Engineer: What surface of the target does this binder cover?

Analyst: It covers exposed strands, a neighboring loop and a hydrophobic helix face on an archaeal tRNA-intron lyase. The structures and binding changes discussed here are computed predictions, not observations.

Engineer: The target sequence is: MEKPKEPIQGYLRKKEVILPLNEEVKELREKGFGDLKNEELLLKPYEAFYLVEKGKIKVYEFNSKQPLGLGELVKKLSADKKEELIKYLVYRDLREKGYIVRESEKMDFEVYGKGPLRRLVSIIHEGRETTIGKLISLLNFAEEERKELILAVIDRRTDIVFYTLSFLNFKGKG

The starting 80-residue minibinder is: MPLLPLTPSTIVLRFTRQRPDSSARYRLVARYNPETNETSLRFRETDDDDDDEIIVTGPADRAADAVVMTAEEFIELLRQ

This is the structural model for those sequences.
């Protein structure tokens, strides 16, 4: 009770963050973090950023054992690519809202909340163009999967607004 | 210009804003691109406190005729 919980130790091995498996790490897996492989939990970059920022893990360079702060980790894993940082910001927002967030095969994320409804998330940059055809394609895929489609619209100030995209069924009068 | 009648081949997309916990608000701007014969959509920041829903309608096979409107405008269209 008095002692603060120690962060789980993780390691940056090449371009991936790994957590050696133990009971605490299994709890992270149950909350939808990472993928289990060879007695290790492998974290996506945005998962590692989130867990470091929340103080749940501490990451060390694999060989030198030097500790890596969040800024160093971001530099090593994102290579200053804006799209990777944007993906992290949307991920963080969803996690802070209490969702379980997993990688999606065709979209940016698959999101699980309470209840059976599954949601796909596609990130849209404010000011960047898309097409009606593209949106229809995404929506058709989501409906085929029986999942709701969410558009996460993010601007240059990193404000995020979420929209549910749906087909509206109606009966024409003419 | 009068709006086109809605038919079974009309695509109606509804964007419903979730949770107004961000101060940012967006509207959709539509722009016809004659080189691709497609209408592009772009979210654009706005100061307006408007409806949480955006409607995009158009023929399924002709994106050039797409129209962006509010939920109120769409309801008025249905009354015609």
């Amino acid at each position: 009770m008095e002692k603060p919980k120690e962060p789980i130790q993780g390691y940056l091995r090449k371009k991936e963050v790994i957590l050696p498996l133990n009971e605490e790490v299994k709890e992270l897996r149950e909350k939808g973090f990472g993928d289990l492989k060879n007695e290790e939990l492998l974290l996506k970059p945005y998962e590692a950023f989130y867990l470091v920022e929340k103080g749940k893990i501490k990451v060390y360079e694999f060989n030198s054992k030097q500790p890596l702060g969040l800024g160093e980790l971001v530099k090593k894993l994102s290579a200053d690519k804006k799209e990777e940082l944007i993906k992290y910001l949307v991920y963080r927002d969803l996690r802070e809202k209490g969702y379980i967030v997993r990688e999606s095969e065709k979209m940016d994320f698959e999101v699980y909340g309470k209840g059976p409804l599954r949601r796909l998330v596609s990130i849209i940059h404010e000011g960047r163009e898309t097409t009606i055809g593209k949106l229809i394609s995404l929506l058709n895929f989501a409906e085929e999967e029986r999942k709701e489609l969410i558009l996460a619209v993010i601007d240059r100030r990193t404000d995020i607004v979420f929209y549910t995209l749906s087909f509206l069924n109606f009966k024409g009068k003419g | 210009m009068p709006l086109l009648p809605l038919t079974p081949s009309t695509i109606v997309l509804r964007f419903t804003r979730q949770r107004p916990d961000s101060s940012a608000r967006y509207r959709l701007v539509a722009r016809y691109n004659p080189e691709t014969n497609e209408t592009s959509l772009r979210f654009r920041e706005t100061d307006d406190d408007d409806d949480d829903e955006i409607i995009v309608t158009g023929p399924a096979d002709r994106a050039a005729d797409a129209v962006v409107m509010t939920a109120e405008e769409f309801i008025e269209l249905l009354r015609q």

How do they fit together?

Analyst: The binder's first strand forms backbone hydrogen bonds with target Thr164, Ser166 and Leu168, and its third strand with target Gly127 and Thr130. Every residue we discuss above number 80 is the target's, and the rest are the binder's. Each mutant is compared with the parent, the best design so far.

Engineer: What do L13F and F43D do, in the first and third strands?

Analyst: Predicted affinity decreases sharply. In the parent, Leu13 rests against target Phe167, and Phe43 against Ile124, Val153 and Tyr163. The mutant cannot be placed reliably. A charge in that hydrophobic patch is a plausible cause, though the swaps aren't separated.

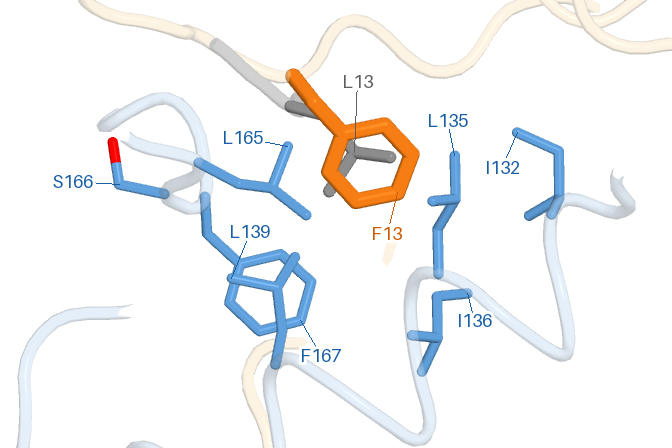
L13F is shown near target Ile136, Leu165 and Phe167, with the old side chain gray, the new one orange and target residues blue. These views use one predicted model apiece and draw its polar contacts as dashes; the text goes by what most predictions agree on, which may be fewer bonds.

Engineer: How about R14Y in the first strand, with D21S in the following loop?

Analyst: That mutant is predicted to bind more tightly and becomes the parent. Tyr14 keeps the backbone bond to target Ser166 and the contact with Leu168, losing another hydrogen bond to Ser166. Ser21 gives up a salt bridge to target Lys97, while binder Gln18 and Ser22 gain contacts with Tyr163 and Asp159, respectively. The loop may settle better, but neither swap can be credited alone.

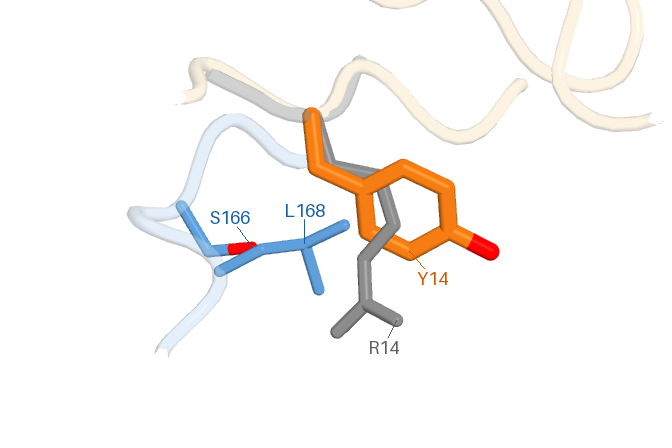
R14Y is shown beside target Ser166 and Leu168.

Engineer: And L41V, in the third strand?

Analyst: It is predicted to be harmless but no help, so the parent stays. Valine retains leucine's backbone bond to target Thr130 and its contact with Ile132, suggesting a smaller aliphatic side chain suffices.

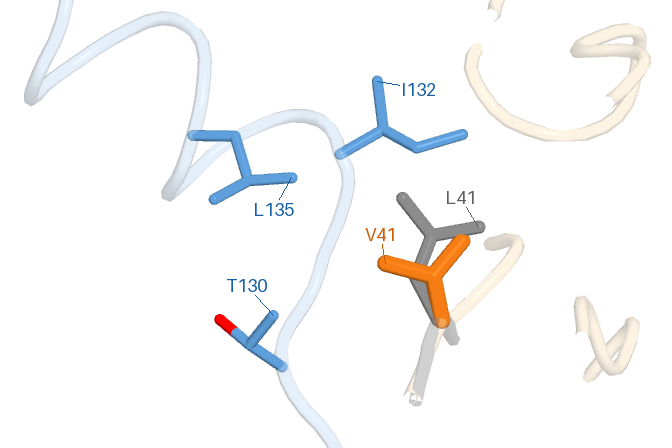
L41V is shown with target Thr130, Ile132 and Leu135.

Engineer: What about Y14R, restoring arginine, together with A63P in a loop?

Analyst: Predicted affinity increases, and both swaps carry forward. Position 14 keeps the same contacts with target Ser166 and Leu168, and neither alanine nor proline at 63 consistently reaches the target. Proline might stiffen the loop, but the contacts don't explain the gain.

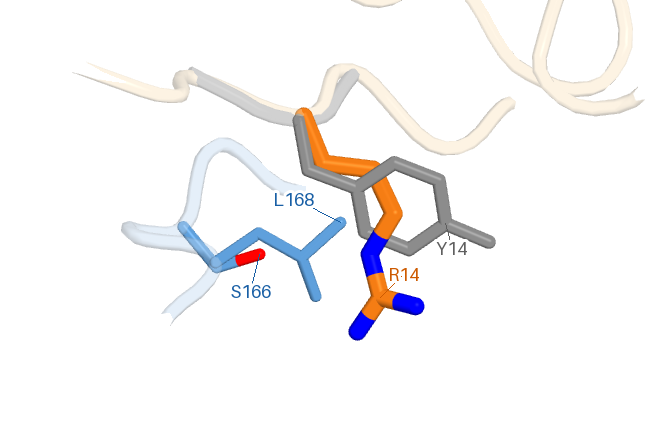
Y14R appears alongside target Ser166 and Leu168.

Engineer: How do V12L and F15L fare in the first strand?

Analyst: They are strongly disfavored by the calculation. Leu12 holds target Leu168 as valine did. Phe15 reaches target Leu135, Leu151, Tyr163 and Leu165, whereas Leu15 loses Leu135 and Leu151, probably leaving a hydrophobic pocket underfilled. Binder Leu13 gains contacts, but Thr39 loses its backbone bond to target Ile132.

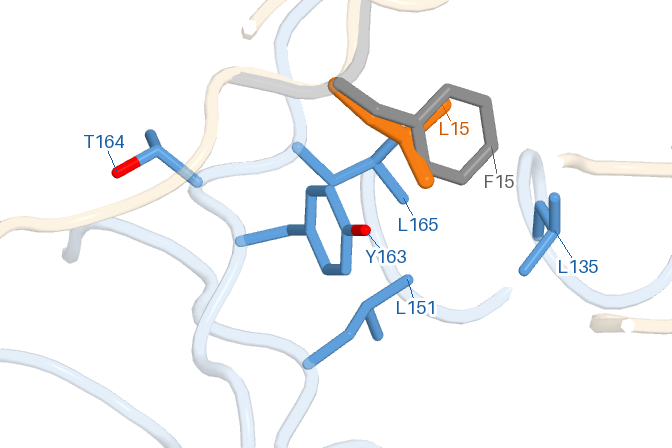
F15L is shown among target Leu135, Leu151, Tyr163 and Leu165.

Engineer: What follows from L6A, in the opening loop, and R42K, in the third strand?

Analyst: The mutant is predicted to bind more weakly. Position 6 has no persistent target contact in parent or mutant. Lys42 still lies against target Gly127 and Glu129 but lacks arginine's salt bridge to Glu129. Arginine's reach and broad charged group may matter there.

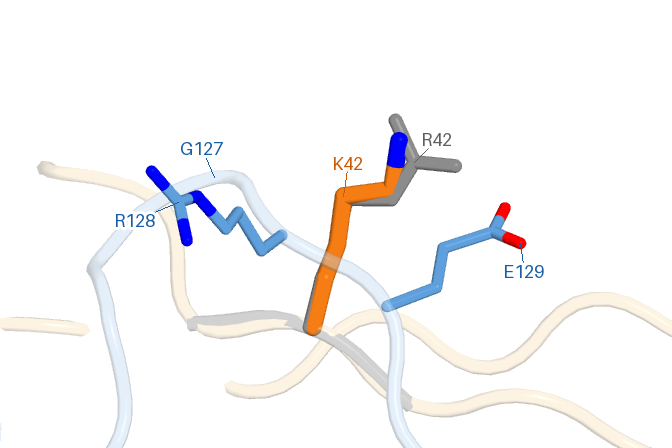
R42K is shown beside target Gly127, Arg128 and Glu129.

Engineer: And Y26M in the second strand, with R44I in the third?

Analyst: Predicted affinity is essentially unchanged, and neither is kept. Met26 preserves contacts with target Glu126, Val153 and Val161 while losing tyrosine's hydrogen bond to Asp155, so that bond seems dispensable. Position 44 only grazes the target either way.

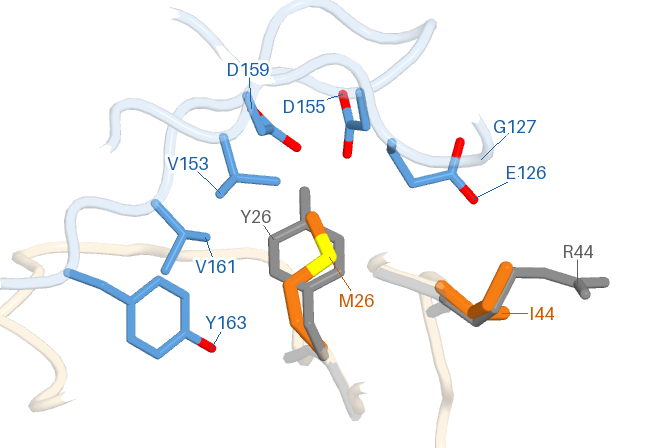
Y26M and R44I appear with target Glu126, Val153, Asp155 and Val161.

Engineer: What happens with L6W and the first-strand swap R17I?

Analyst: Together they are predicted to be very harmful. Parent Arg17 lies against target Val161 and Tyr163, while Leu6 has no stable partner. No dependable bound arrangement emerges for the mutant, so its contacts can't tell us which swap is responsible.

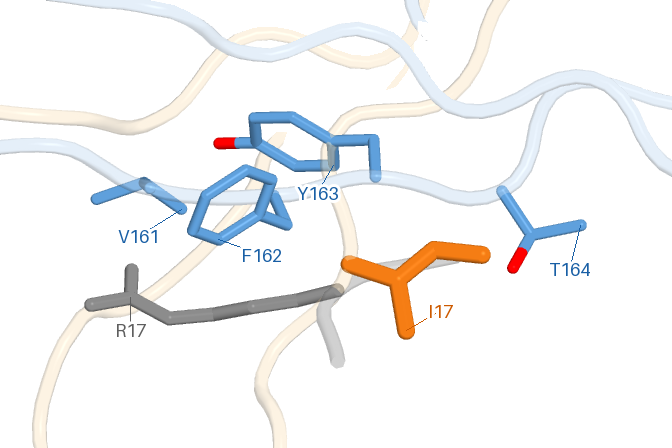
R17I is laid onto the parent's pose near target Val161 and Tyr163.

Engineer: What does L41Y do by itself?

Analyst: Predicted affinity decreases steeply. Tyr41 keeps leucine's contacts with target Thr130 and Ile132, but nearby binder Thr39 loses both its backbone bond and its packing with Ile132. The bulky ring probably pushes that end of the strand away.

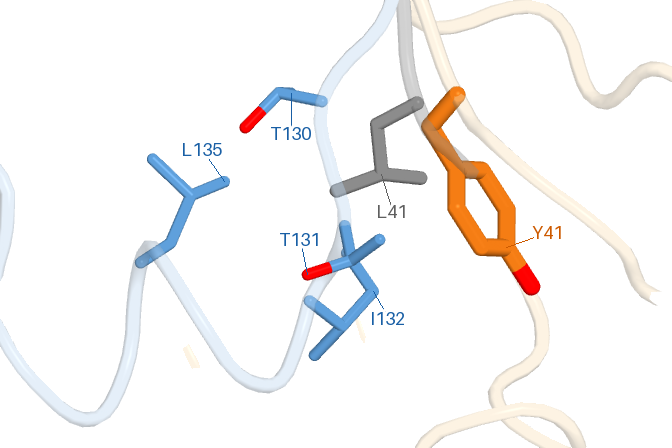
L41Y is shown with target Thr130, Ile132 and Leu135.

Engineer: How about S21W and A24Y, in the loop after the first strand?

Analyst: This mutant is predicted to bind much more weakly. Ser21 only brushes the target, whereas Trp21 contacts Leu94, Lys97, Tyr99 and Phe162, and Tyr24 adds a hydrogen bond to Asp159. However, binder Tyr26 loses packing against target Asp155, and Glu45 its backbone bond to Glu126. The added bulk may shift the existing interface.

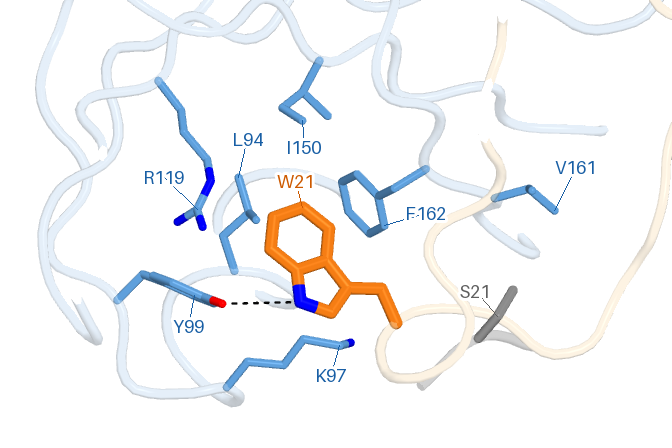
S21W is shown among target Leu94, Lys97, Tyr99 and Phe162.

Engineer: And F43N, with V56L in the fourth strand?

Analyst: The pair is heavily disfavored by the calculation, and its placement on the target is uncertain. Parent Val56 touches target Ile132, and Phe43 covers Ile124, Val153 and Tyr163. Small, polar asparagine probably suits that patch poorly, although Leu56 could contribute.

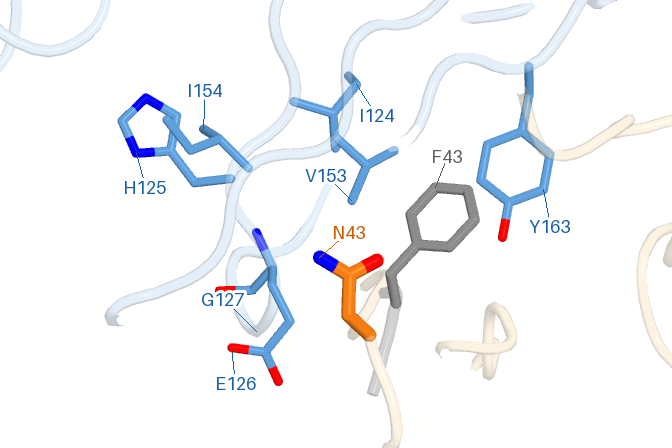
F43N is overlaid on the parent's pose beside target Ile124, Val153 and Tyr163.

Engineer: What about R17W alone?

Analyst: It is predicted to be very harmful. Tryptophan still meets target Val161 and Tyr163, but binder Tyr26 loses packing with Asp155, and Glu45 its backbone bond to Glu126. Arginine's flexibility or charge may suit this spot, near acidic target residues, better than a rigid ring does.

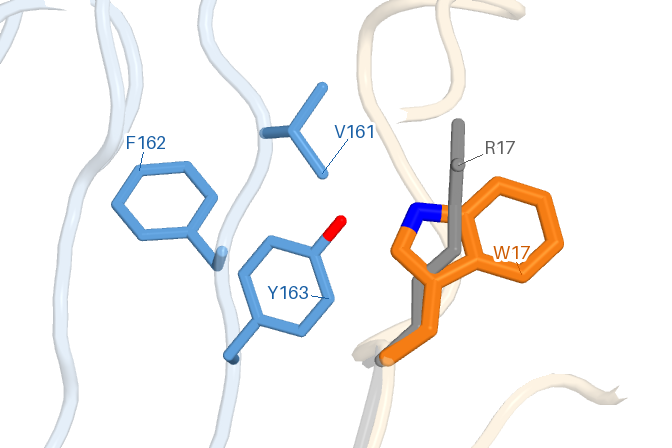
R17W is shown beside target Val161, Phe162 and Tyr163.

Engineer: Suppose R17G comes with E45K, in the third strand?

Analyst: Predicted affinity decreases greatly. Lys45 exchanges glutamate's salt bridge to target Arg157 for bridges to Asp155 and Asp159. Gly17 loses the packing against target Val161 and Tyr163, and glycine tends to destabilize strands, so it is the likelier cause.

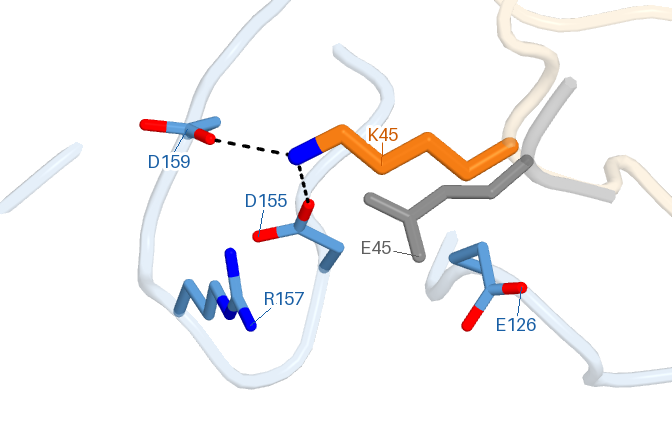
E45K appears with target Glu126, Asp155, Arg157 and Asp159.

Engineer: What does the loop swap A66F do?

Analyst: It is favored by the calculation and joins the parent. Alanine scarcely reaches target Ile132, while phenylalanine rests against it. Covering that hydrophobic side chain apparently outweighs losses elsewhere, including binder Phe15's contact with Tyr163 and Ser40's hydrogen bond to Glu129.

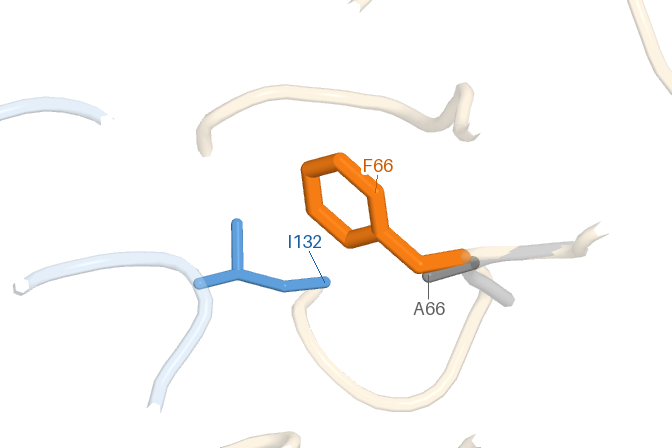
A66F is shown next to target Ile132.

Engineer: How do L41I and E45R compare with that parent?

Analyst: Predicted affinity stays about level, so neither carries forward. Ile41 keeps the backbone bond to target Thr130 and touches Leu135 instead of Ile132. Arg45 bridges to target Asp155 and Asp159 but sits near positive Arg157. On this mixed patch, either charge seems to bring both attraction and repulsion.

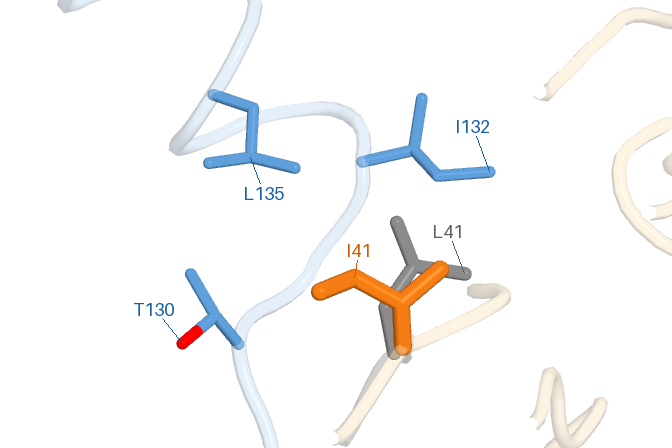
L41I is shown with target Thr130, Ile132 and Leu135.

Engineer: And R17Q with F43Y?

Analyst: The mutant is predicted to bind far more weakly. Both positions keep their contacts, Tyr43 adds target Glu126, and binder Arg42 loses its salt bridge to Glu129. That hardly explains so large a drop. Removing Arg17's charge or burying a hydroxyl at 43 could each be costly.

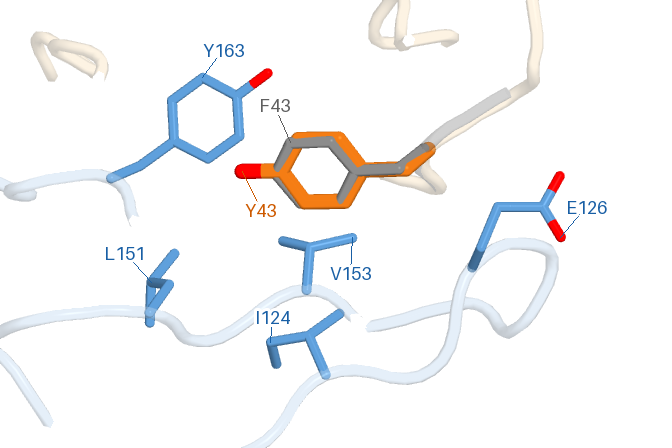
F43Y is shown among target Ile124, Glu126, Val153 and Tyr163.

Engineer: What does L41V do with Phe66 present?

Analyst: It is again predicted to be harmless, and the parent stands. Val41 keeps the backbone bond to target Thr130 but loses Ile132, which binder Val56 now touches, perhaps compensating. Arg42's bridge to Glu129 also disappears, so losing it isn't always costly.

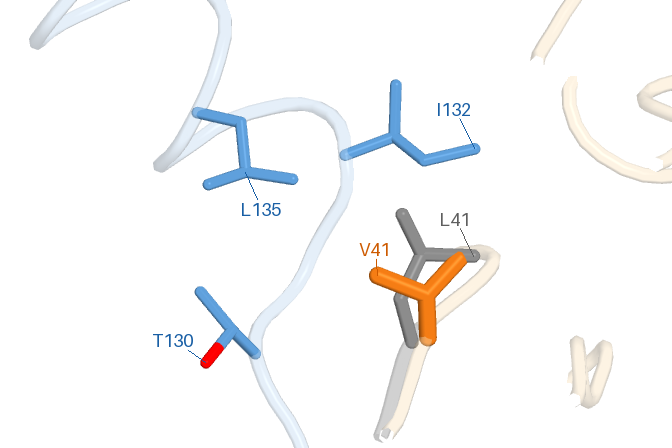
L41V appears beside target Thr130, Ile132 and Leu135.

Engineer: What about S21D with R44E?

Analyst: The calculation neither favors nor disfavors the pair, and it isn't kept. Ser21 hydrogen-bonds to target Lys97 in this parent, while Asp21 makes no lasting contact. Glu44, like arginine, only skims target Glu126. Both positions look peripheral.

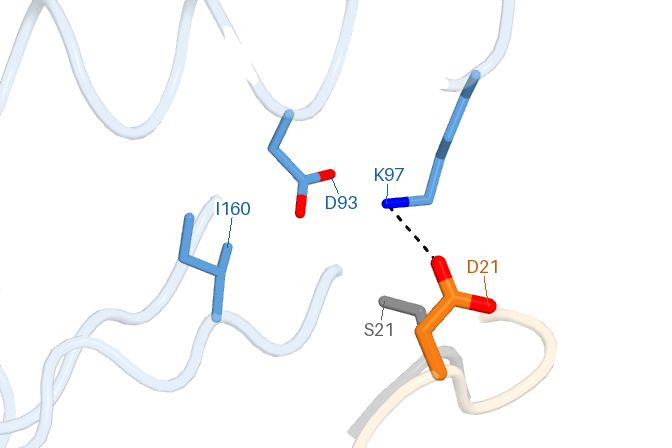
S21D is shown near target Asp93, Lys97 and Ile160.

Engineer: Which design is best overall?

Analyst: It carries D21S, A63P and A66F, with Arg14 restored, and is predicted to bind much more tightly than the start, with a confidently modelled interface. Its sequence is: MPLLPLTPSTIVLRFTRQRPSSSARYRLVARYNPETNETSLRFRETDDDDDDEIIVTGPADRPADFVVMTAEEFIELLRQ

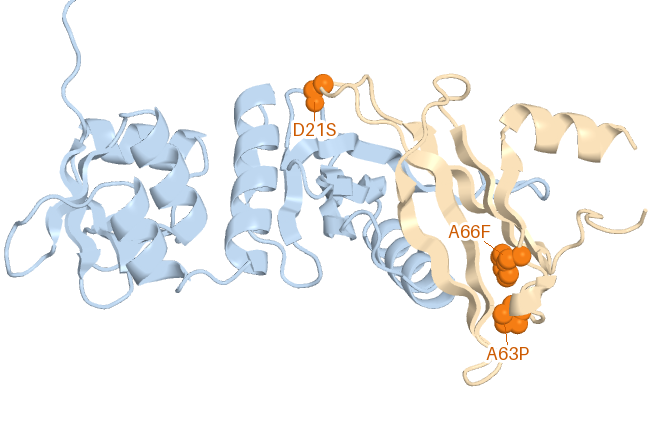
The final complex shows the target pale blue, the binder pale orange and side chains differing from the start as orange spheres.

Engineer: So what does this target want from a binder?

Analyst: The predictions favor backbone pairing through the first and third strands, with hydrophobic side chains of suitable size. They favor Phe15 against target Leu135, Leu151 and Leu165, Phe43 against Ile124, Val153 and Tyr163, and Phe66 over Ile132, though the evidence for 15 and 43 comes from paired swaps. They also favor arginine at 17, possibly at 42, and leucine, valine or isoleucine at 41. Positions 26, 44 and 45 appear more tolerant.

They disfavor tyrosine at 41 and tryptophan at 17, as well as mutants that shrink 15, put polar groups at 43 or add large rings at both 21 and 24. Extra contacts alone don't ensure higher predicted affinity, and added bulk seems to help only where the paired strands stay seated.